# Designing a nanobody against a prolyl 4-hydroxylase-type dioxygenase domain

The target is a protein containing a prolyl 4-hydroxylase alpha subunit Fe(2+) 2OG dioxygenase domain. Its site combines strand residues, including leucines and threonines, with loops bearing glycine, proline and aromatic side chains. All structures and binding effects described here are computed, not measured.

Target sequence: MREILKKDIEIARESGIVTFDDGLEMGLHQIRYTAKEGEPAYSSPLWLHRDDEPLVFVHLFNLTENSLGGDNLIASDHKTITNLIRLTSPLETLLLTKKPYHAVTPLGSGDENPAYRDILLVTFMNK

Starting nanobody (VHH): QVQLVESGGGLVQPGRSLRLSCAASGYTVDGRYMAWYRQAPGKQRELVASIFGDDATYYADSVKGRFTISRDNGKNTVYLQMNSLKPEDTAVYYCNVFAYRYWGQGTQVTVSS

Co-folded model of the target and the binder:
């Protein structure tokens, strides 16, 4: 955890996308998505949206071998998806800059056991 | 219980068109993720096109500009219009709810001279 956050802070500082001043807010969100047999898990929002934060790190901590979906969609607008990106390895990271349109596809279980997708979101925003 | 039935496949010559249908029961297609996949002999199943609840769409690069995904909520059915078909489009085509474990039998599309 600490080493991940130190690297994220270093990258955020070097990016020039945010200003390191008293108004800078850093958000930490640890999230588990759980899909049961026949019951895909949905992210919220379900469809393409832009986050408020100009800089977002999506760190994958766990994706169970039986997982289906849970892919990141990047789009040029509300209607046109240009990229589908699947994080699979522990600590693999997607960096979202300058508020792209994005979504995450539903997560499903490929067998009778639950499937899990665990992420750490690290966000930066000047307020 | 979700049931998805694919139809509309066949044997066609290159350059021709087909429209595939995916009739759903036990699952409302309106406002939901739906996708078409295909599996060619000896290859892994791949995503071809998807449609989101707000009608946003995604297309694989290999089919972009030639295929169109759509839905008819009144018939609870999703379609794949396939134009300018090529031999490399030969595959069994499946529709599915995104990330759903169970698959239908699919519909065979064969593009050959």
């Amino acid at each position: 955890m600490r080493e991940i956050l130190k690297k994220d802070i270093e990258i955020a500082r070097e990016s020039g996308i945010v200003t390191f001043d008293d108004g800078l807010e850093m958000g930490l969100h640890q999230i588990r998505y759980t899909a049961k047999e026949g019951e895909p898990a949905y992210s919220s929002p379900l469809w393409l949206h832009r986050d408020d934060e100009p800089l977002v790190f999506v760190h994958l901590f766990n994706l169970t071998e039986n997982s289906l979906g849970g892919d990141n969609l990047i789009a040029s607008d509300h209607k046109t998806i240009t990229n589908l990106i699947r994080l699979t390895s522990p600590l693999e990271t997607l960096l979202l800059t300058k508020k792209p349109y994005h979504a995450v596809t539903p997560l499903g279980s490929g067998d009778e056991n639950p499937a899990y997708r665990d992420i750490l979101l690290v966000t930066f925003m000047n307020k | 219980q979700v049931q998805l039935v694919e139809s509309g496949g066949g044997l066609v010559q290159p350059g021709r068109s087909l429209r595939l249908s995916c009739a759903a029961s036990g699952y409302t297609v309106d406002g939901r993720y739906m996708a078409w996949y295909r599996q060619a002999p000896g290859k892994q199943r791949e995503l071809v096109a998807s449609i989101f609840g707000d009608d946003a769409t995604y297309y694989a690069d290999s089919v972009k500009g030639r295929f169109t995904i759509s839905r008819d909520n009144g018939k609870n059915t999703v379609y794949l219009q396939m134009n300018s078909l090529k031999p490399e489009d030969t595959a069994v085509y499946y529709c599915n709810v995104f990330a759903y474990r169970y698959w239908g039998q699919g519909t065979q599309v064969t593009v050959s001279s």

Residues are numbered sequentially along each chain, not by an antibody scheme. Mutations are always in the binder, and each mutant is made from and compared with the running best, initially the starting nanobody.

## 1. F98D, A99N and R101P

Problem: In CDR3, F98 packs against the target's T105 and P106, and A99 against L68, P106 and L107. R101 forms a salt bridge with target E37 and hydrogen-bonds to the G110 and D111 backbone. What do F98D, A99N and R101P do together?

Solution: Predicted binding is much stronger, and this mutant becomes the running best. D98 hydrogen-bonds to the target's Y42, N99 bonds to the P106 backbone, and P101 rests on S109 and G110. The new polar pairings may outweigh the lost salt bridge, but no single mutation can be credited.

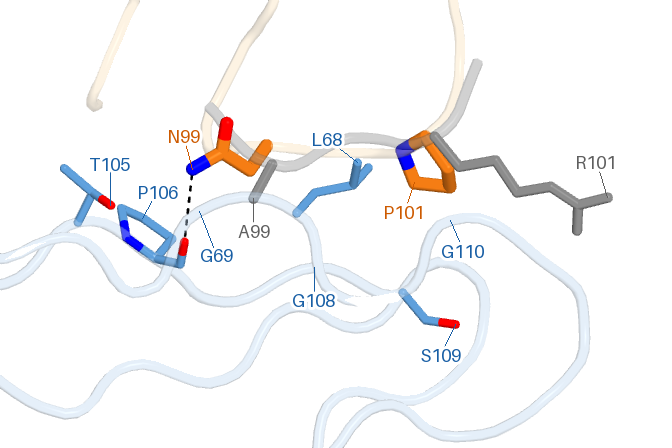
A99N and R101P near target L68, P106, S109 and G110, with old side chains gray, new ones orange and target residues blue. The close-ups each come from a single predicted structure, whose polar contacts are dashed; only those that persist from model to model count as bonds in the text.

## 2. F52M

Problem: F52 in CDR2 now touches the target's L46, W47, L73, A103 and T105. How does F52M fare?

Solution: It ranks higher and is carried forward. M52 contacts target L46, L73 and I81, while binder D54 loses a backbone bond to L46. Flexible methionine may fit this hydrophobic patch better than a rigid ring.

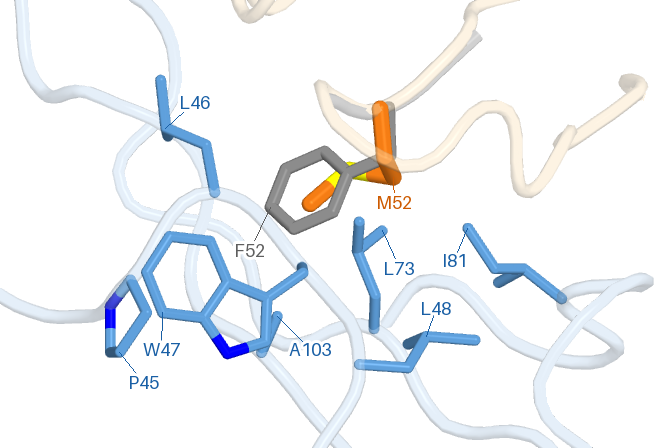
F52M among target L46, W47, L73 and I81.

## 3. M52A

Problem: M52 lies against the target's L46, L73 and I81. What follows from M52A?

Solution: The mutant scores far below the running best. Alanine only grazes target I81, and neighboring binder residues lose hydrogen bonds to L46 and L48. A methyl group is probably too short to fill the patch.

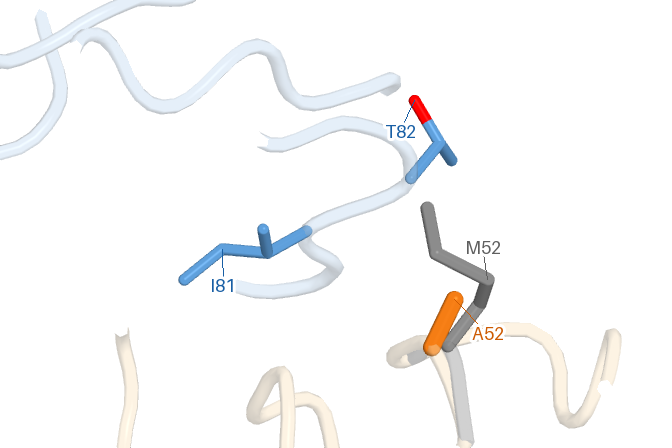
M52A near target I81 and T82, with the old binder laid onto the new pose.

## 4. Y33L

Problem: Y33 in CDR1 packs against the target's T105 and P106. What is the effect of Y33L?

Solution: It is predicted to destabilize the complex greatly. Leucine touches the same residues, so the contacts do not explain the loss. A flat ring may suit the proline surface better.

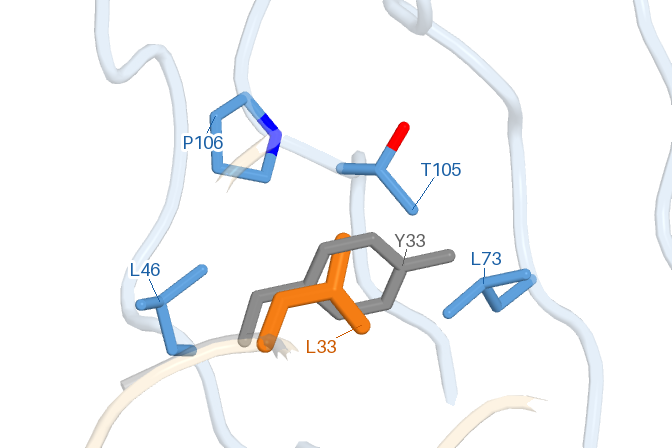
Y33L beside target T105 and P106.

## 5. G31Y, Y58L and Y100K

Problem: G31 in CDR1 grazes the target's L46, Y58 in CDR2 covers I81 and L84, and Y100 in CDR3 meets G38 and P40. How do G31Y, Y58L and Y100K fare together?

Solution: The combination ranks far lower. No reliable pose emerges, and the loss cannot be assigned among the three mutations.

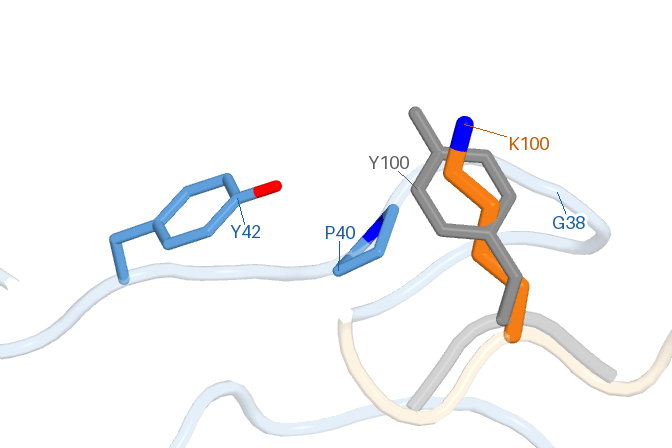
Y100K with target G38, P40 and Y42.

## 6. D55Q

Problem: D55 in CDR2 makes only marginal contact with the target's K79. What does D55Q change?

Solution: Predicted binding is about the same, and the running best stands. Q55 hydrogen-bonds to target K79, but binder D54 loses its contacts with W47 and L48, and M52 changes partners. These gains and losses may cancel.

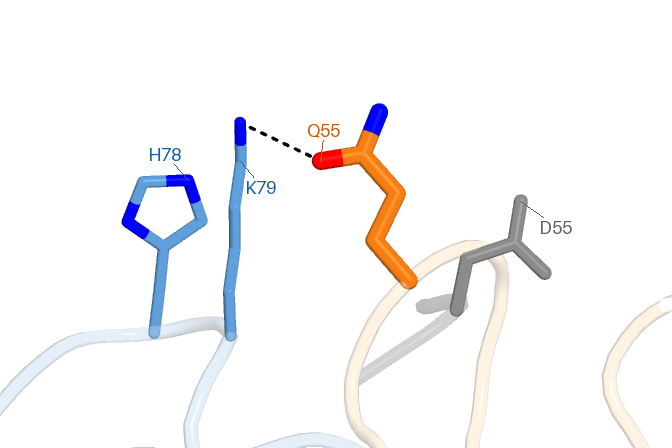
D55Q near target H78 and K79.

## 7. T57Q

Problem: The backbone of T57 in CDR2 hydrogen-bonds to that of the target's K79 and I81. Where does T57Q rank?

Solution: It ranks about level and is not kept. Glutamine makes the same main-chain bonds, which suggests that the side chain matters little.

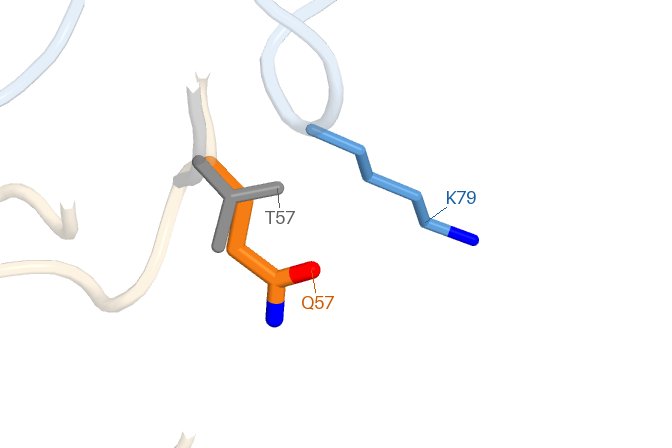
T57Q beside target K79.

## 8. Y33F, Y58Q and P101S

Problem: Y33 contacts the target's T105 and P106, Y58 contacts I81 and L84, and P101 contacts S109 and G110. What comes of combining Y33F, Y58Q and P101S?

Solution: The set is computed to be highly unfavorable, with no dependable binding geometry. Polar glutamine may suit the hydrophobic partners poorly, but the lost tyrosine hydroxyl at 33 or proline rigidity at 101 could also matter.

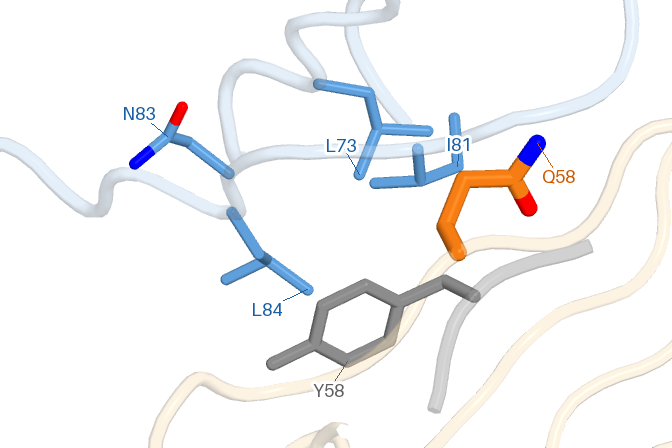
Y58Q near target L73, I81 and L84.

## 9. M52H, G53F and P101H

Problem: M52 touches the target's L46, L73 and I81, G53 shares a backbone hydrogen bond with L46, and P101 meets S109 and G110. What happens with M52H, G53F and P101H?

Solution: Predicted binding is much weaker. The pose shifts, and none of the new residues holds a consistent target contact. Three added rings may crowd the original site, though their separate effects are unknown.

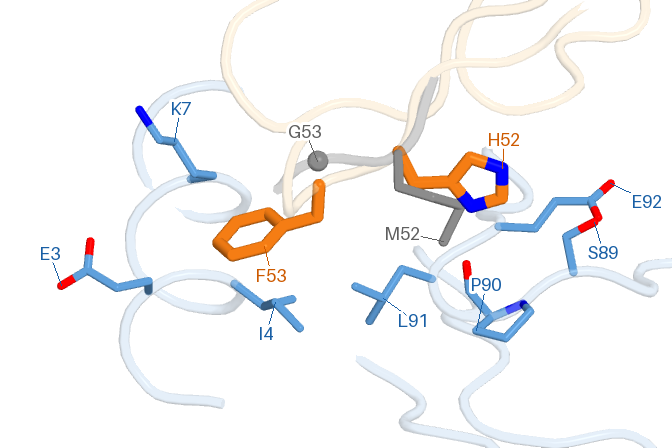
M52H and G53F with target E3, I4, K7, P90 and L91, the old binder laid onto the new pose.

## 10. Y100R

Problem: Y100 rests on the target's G38 and P40. How does Y100R compare?

Solution: It scores about even with the running best, which stays. Arginine still packs on target P40 and hydrogen-bonds to the G38 backbone, so its long chain apparently can stand in for the ring.

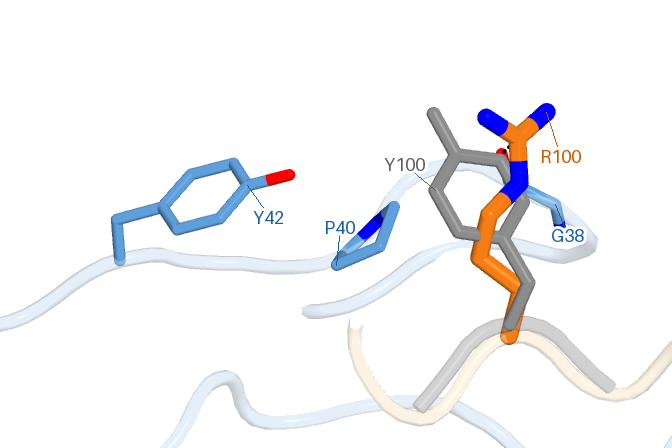
Y100R beside target G38, P40 and Y42.

## 11. N99W

Problem: N99 touches the target's L68 and hydrogen-bonds to the P106 backbone. What does N99W do?

Solution: This mutant ranks far lower and cannot be placed reliably. Tryptophan removes the amide and is probably too bulky for this space.

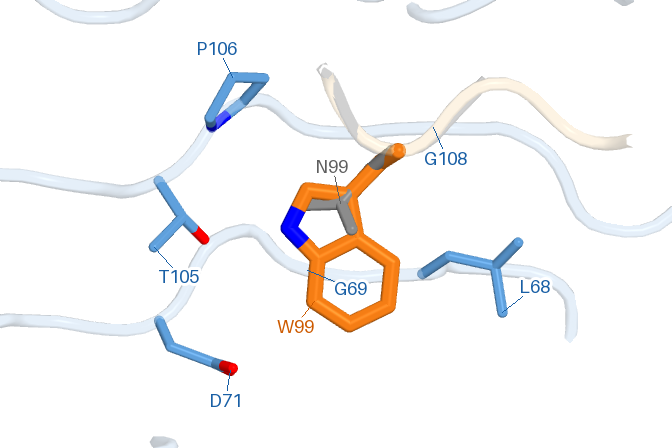
N99W among target L68, G69, T105 and P106.

## 12. T57S

Problem: T57 pairs through its backbone with the target's K79 and I81. What is the effect of T57S?

Solution: Predicted binding is essentially unchanged, so T57 stays. Serine preserves both bonds, as glutamine does, again pointing to a main-chain role.

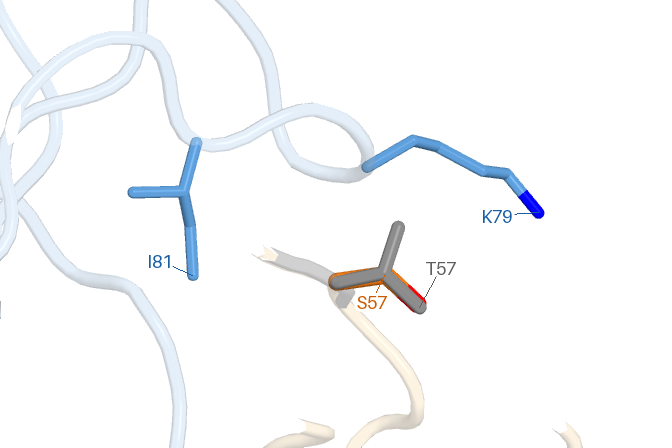
T57S beside target K79 and I81.

## 13. M52Y, N99Q and Y100R

Problem: M52 contacts the target's L46, L73 and I81, N99 engages L68 and the P106 backbone, and Y100 meets G38 and P40. How do M52Y, N99Q and Y100R fare together?

Solution: They are predicted to destabilize the complex severely, leaving the pose uncertain. Y100R alone is neutral, so suspicion falls on the larger side chains at 52 and 99.

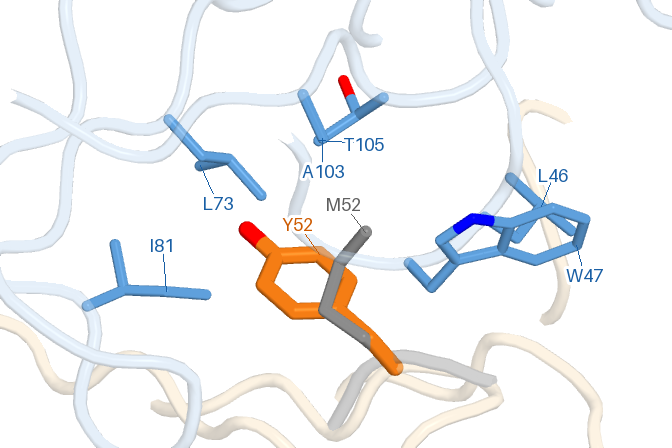
M52Y near target L46, W47, L73 and I81, with the mutant laid onto the earlier design's pose.

## 14. D98I

Problem: D98 hydrogen-bonds to the target's Y42 and packs against Y42 and P106. What follows from D98I?

Solution: The mutation is computed to be very unfavorable, and no trustworthy pose is found. Isoleucine cannot accept a hydrogen bond from the tyrosine hydroxyl, and its branched shape may also fit poorly.

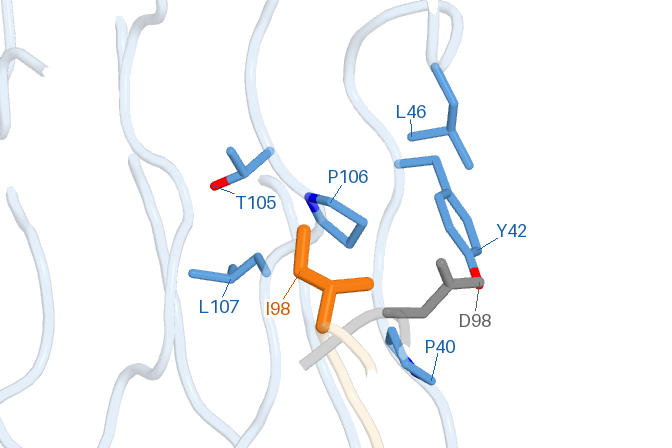
D98I near target P40, Y42 and P106, with the mutant laid onto the earlier design's pose.

## 15. D54T, Y58A and Y100I

Problem: D54 in CDR2 touches the target's W47 and bonds to the L48 backbone. Y58 covers target I81 and L84, and Y100 meets G38 and P40. Where does a mutant with D54T, Y58A and Y100I rank?

Solution: It ranks lower. T54 only brushes target W47 and A58 no longer reaches L84, while I100 retains both partners. The thinner CDR2 interface is a plausible cause, although no mutation is isolated.

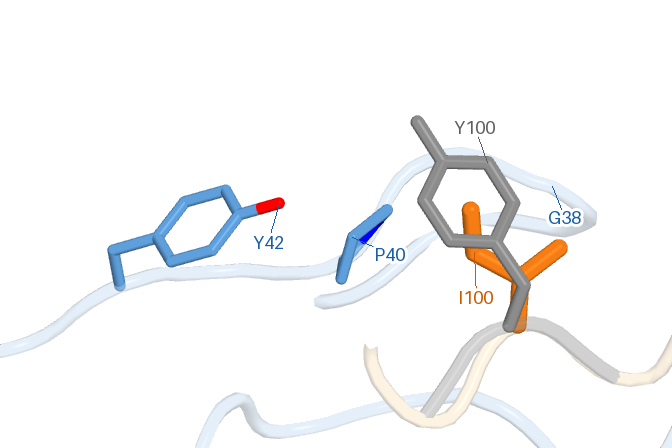
Y100I beside target G38, P40 and Y42.

## 16. N99H

Problem: N99 sits against the target's L68, bonded to the P106 backbone. What does N99H do?

Solution: Predicted binding is far weaker, with no reliable pose. Histidine can donate a hydrogen bond, but its ring, like tryptophan's, may lack the size and geometry needed here.

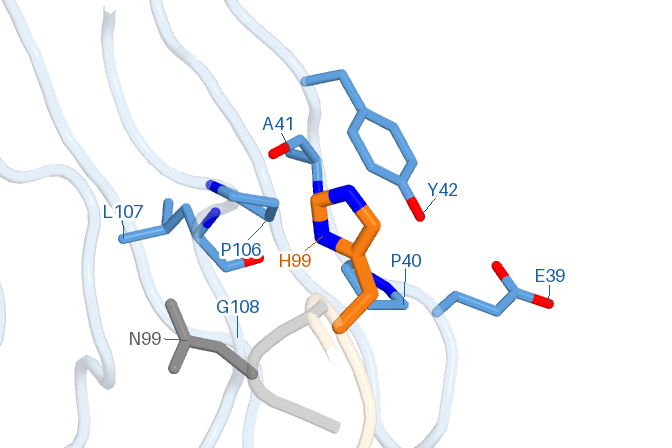
N99H with target P40, Y42, P106 and L107, the mutant laid onto the earlier design's pose.

## 17. Y33G

Problem: Y33 lies over the target's T105 and P106. How does Y33G compare?

Solution: It scores far below the running best, and its placement is uncertain. Glycine removes the packing surface and may loosen CDR1. Together with Y33L, this suggests a need for tyrosine's broad side chain.

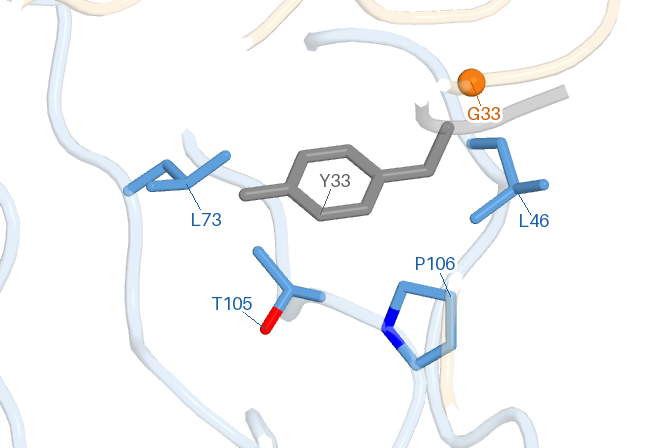
Y33G near target T105 and P106, with the mutant laid onto the earlier design's pose.

## 18. D55E

Problem: D55 only just reaches the target's K79. What does D55E change?

Solution: The mutant ranks about the same and is not kept. The longer acid still makes only marginal contact with target K79, consistent with a peripheral position.

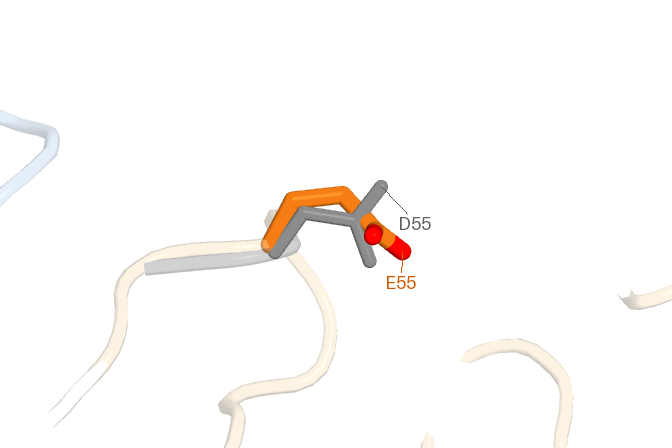
D55E, with no target residue close enough to be drawn.

## 19. Y100L

Problem: Y100 packs against the target's G38 and P40. What is the effect of Y100L?

Solution: It scores above the running best and replaces it. Leucine keeps both contacts, binder R32 gains a hydrogen bond to target Y42, and D98 reaches P40. In CDR2, M52 trades target L46 for W47, and hydrogen bonds to L46 and L48 are lost. The smaller side chain may let neighboring residues settle closer to the target's loop.

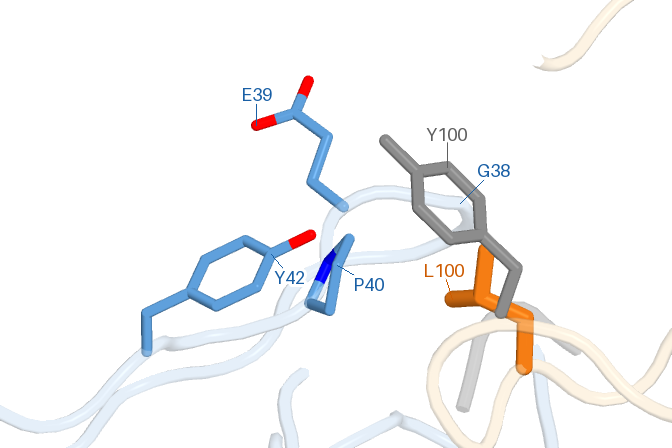
Y100L beside target G38, E39, P40 and Y42.

## The resulting design

Mutant 19 is the overall best, carrying F52M, F98D, A99N, Y100L and R101P. It ranks far above the starting nanobody, and its interface is predicted with confidence.

Final sequence: QVQLVESGGGLVQPGRSLRLSCAASGYTVDGRYMAWYRQAPGKQRELVASIMGDDATYYADSVKGRFTISRDNGKNTVYLQMNSLKPEDTAVYYCNVDNLPYWGQGTQVTVSS

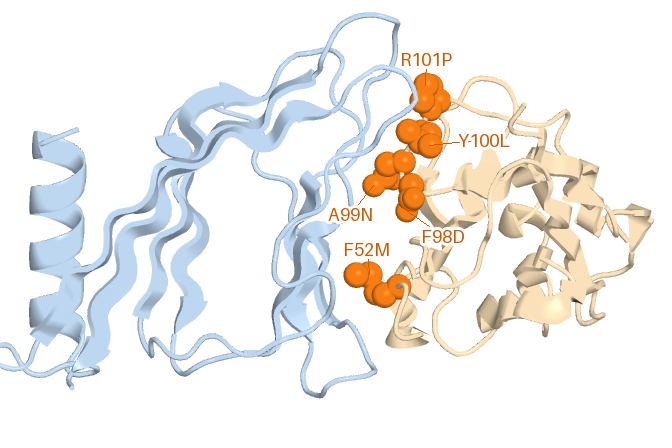
The whole final complex, with the target pale blue, the binder pale orange and side chains that differ from the start as orange spheres.

## What this target wants from a binder

In CDR3, the predictions favor compact polar residues at 98 and 99. D98 hydrogen-bonds to the target's Y42, as does R32 from CDR1, and N99 bonds to target T105 and the P106 backbone. Leucine is preferred at 100, against target G38 and P40, though tyrosine and arginine are tolerated. P101 packs on target L68, S109 and G110, but its own contribution is never isolated.

In CDR1 and CDR2, they favor substantial packing surfaces: Y33 against the target's W47, T105 and P106, and a long, flexible M52 against W47, L73 and I81. Y58 covers target I81 and L84 and seems worth keeping, although it is only changed in combinations. Binder position 57 works through its backbone, and both it and 55 accept the polar replacements tried without gain.

The predictions argue against leucine or glycine at 33, alanine at 52, isoleucine at 98 and rings at 99.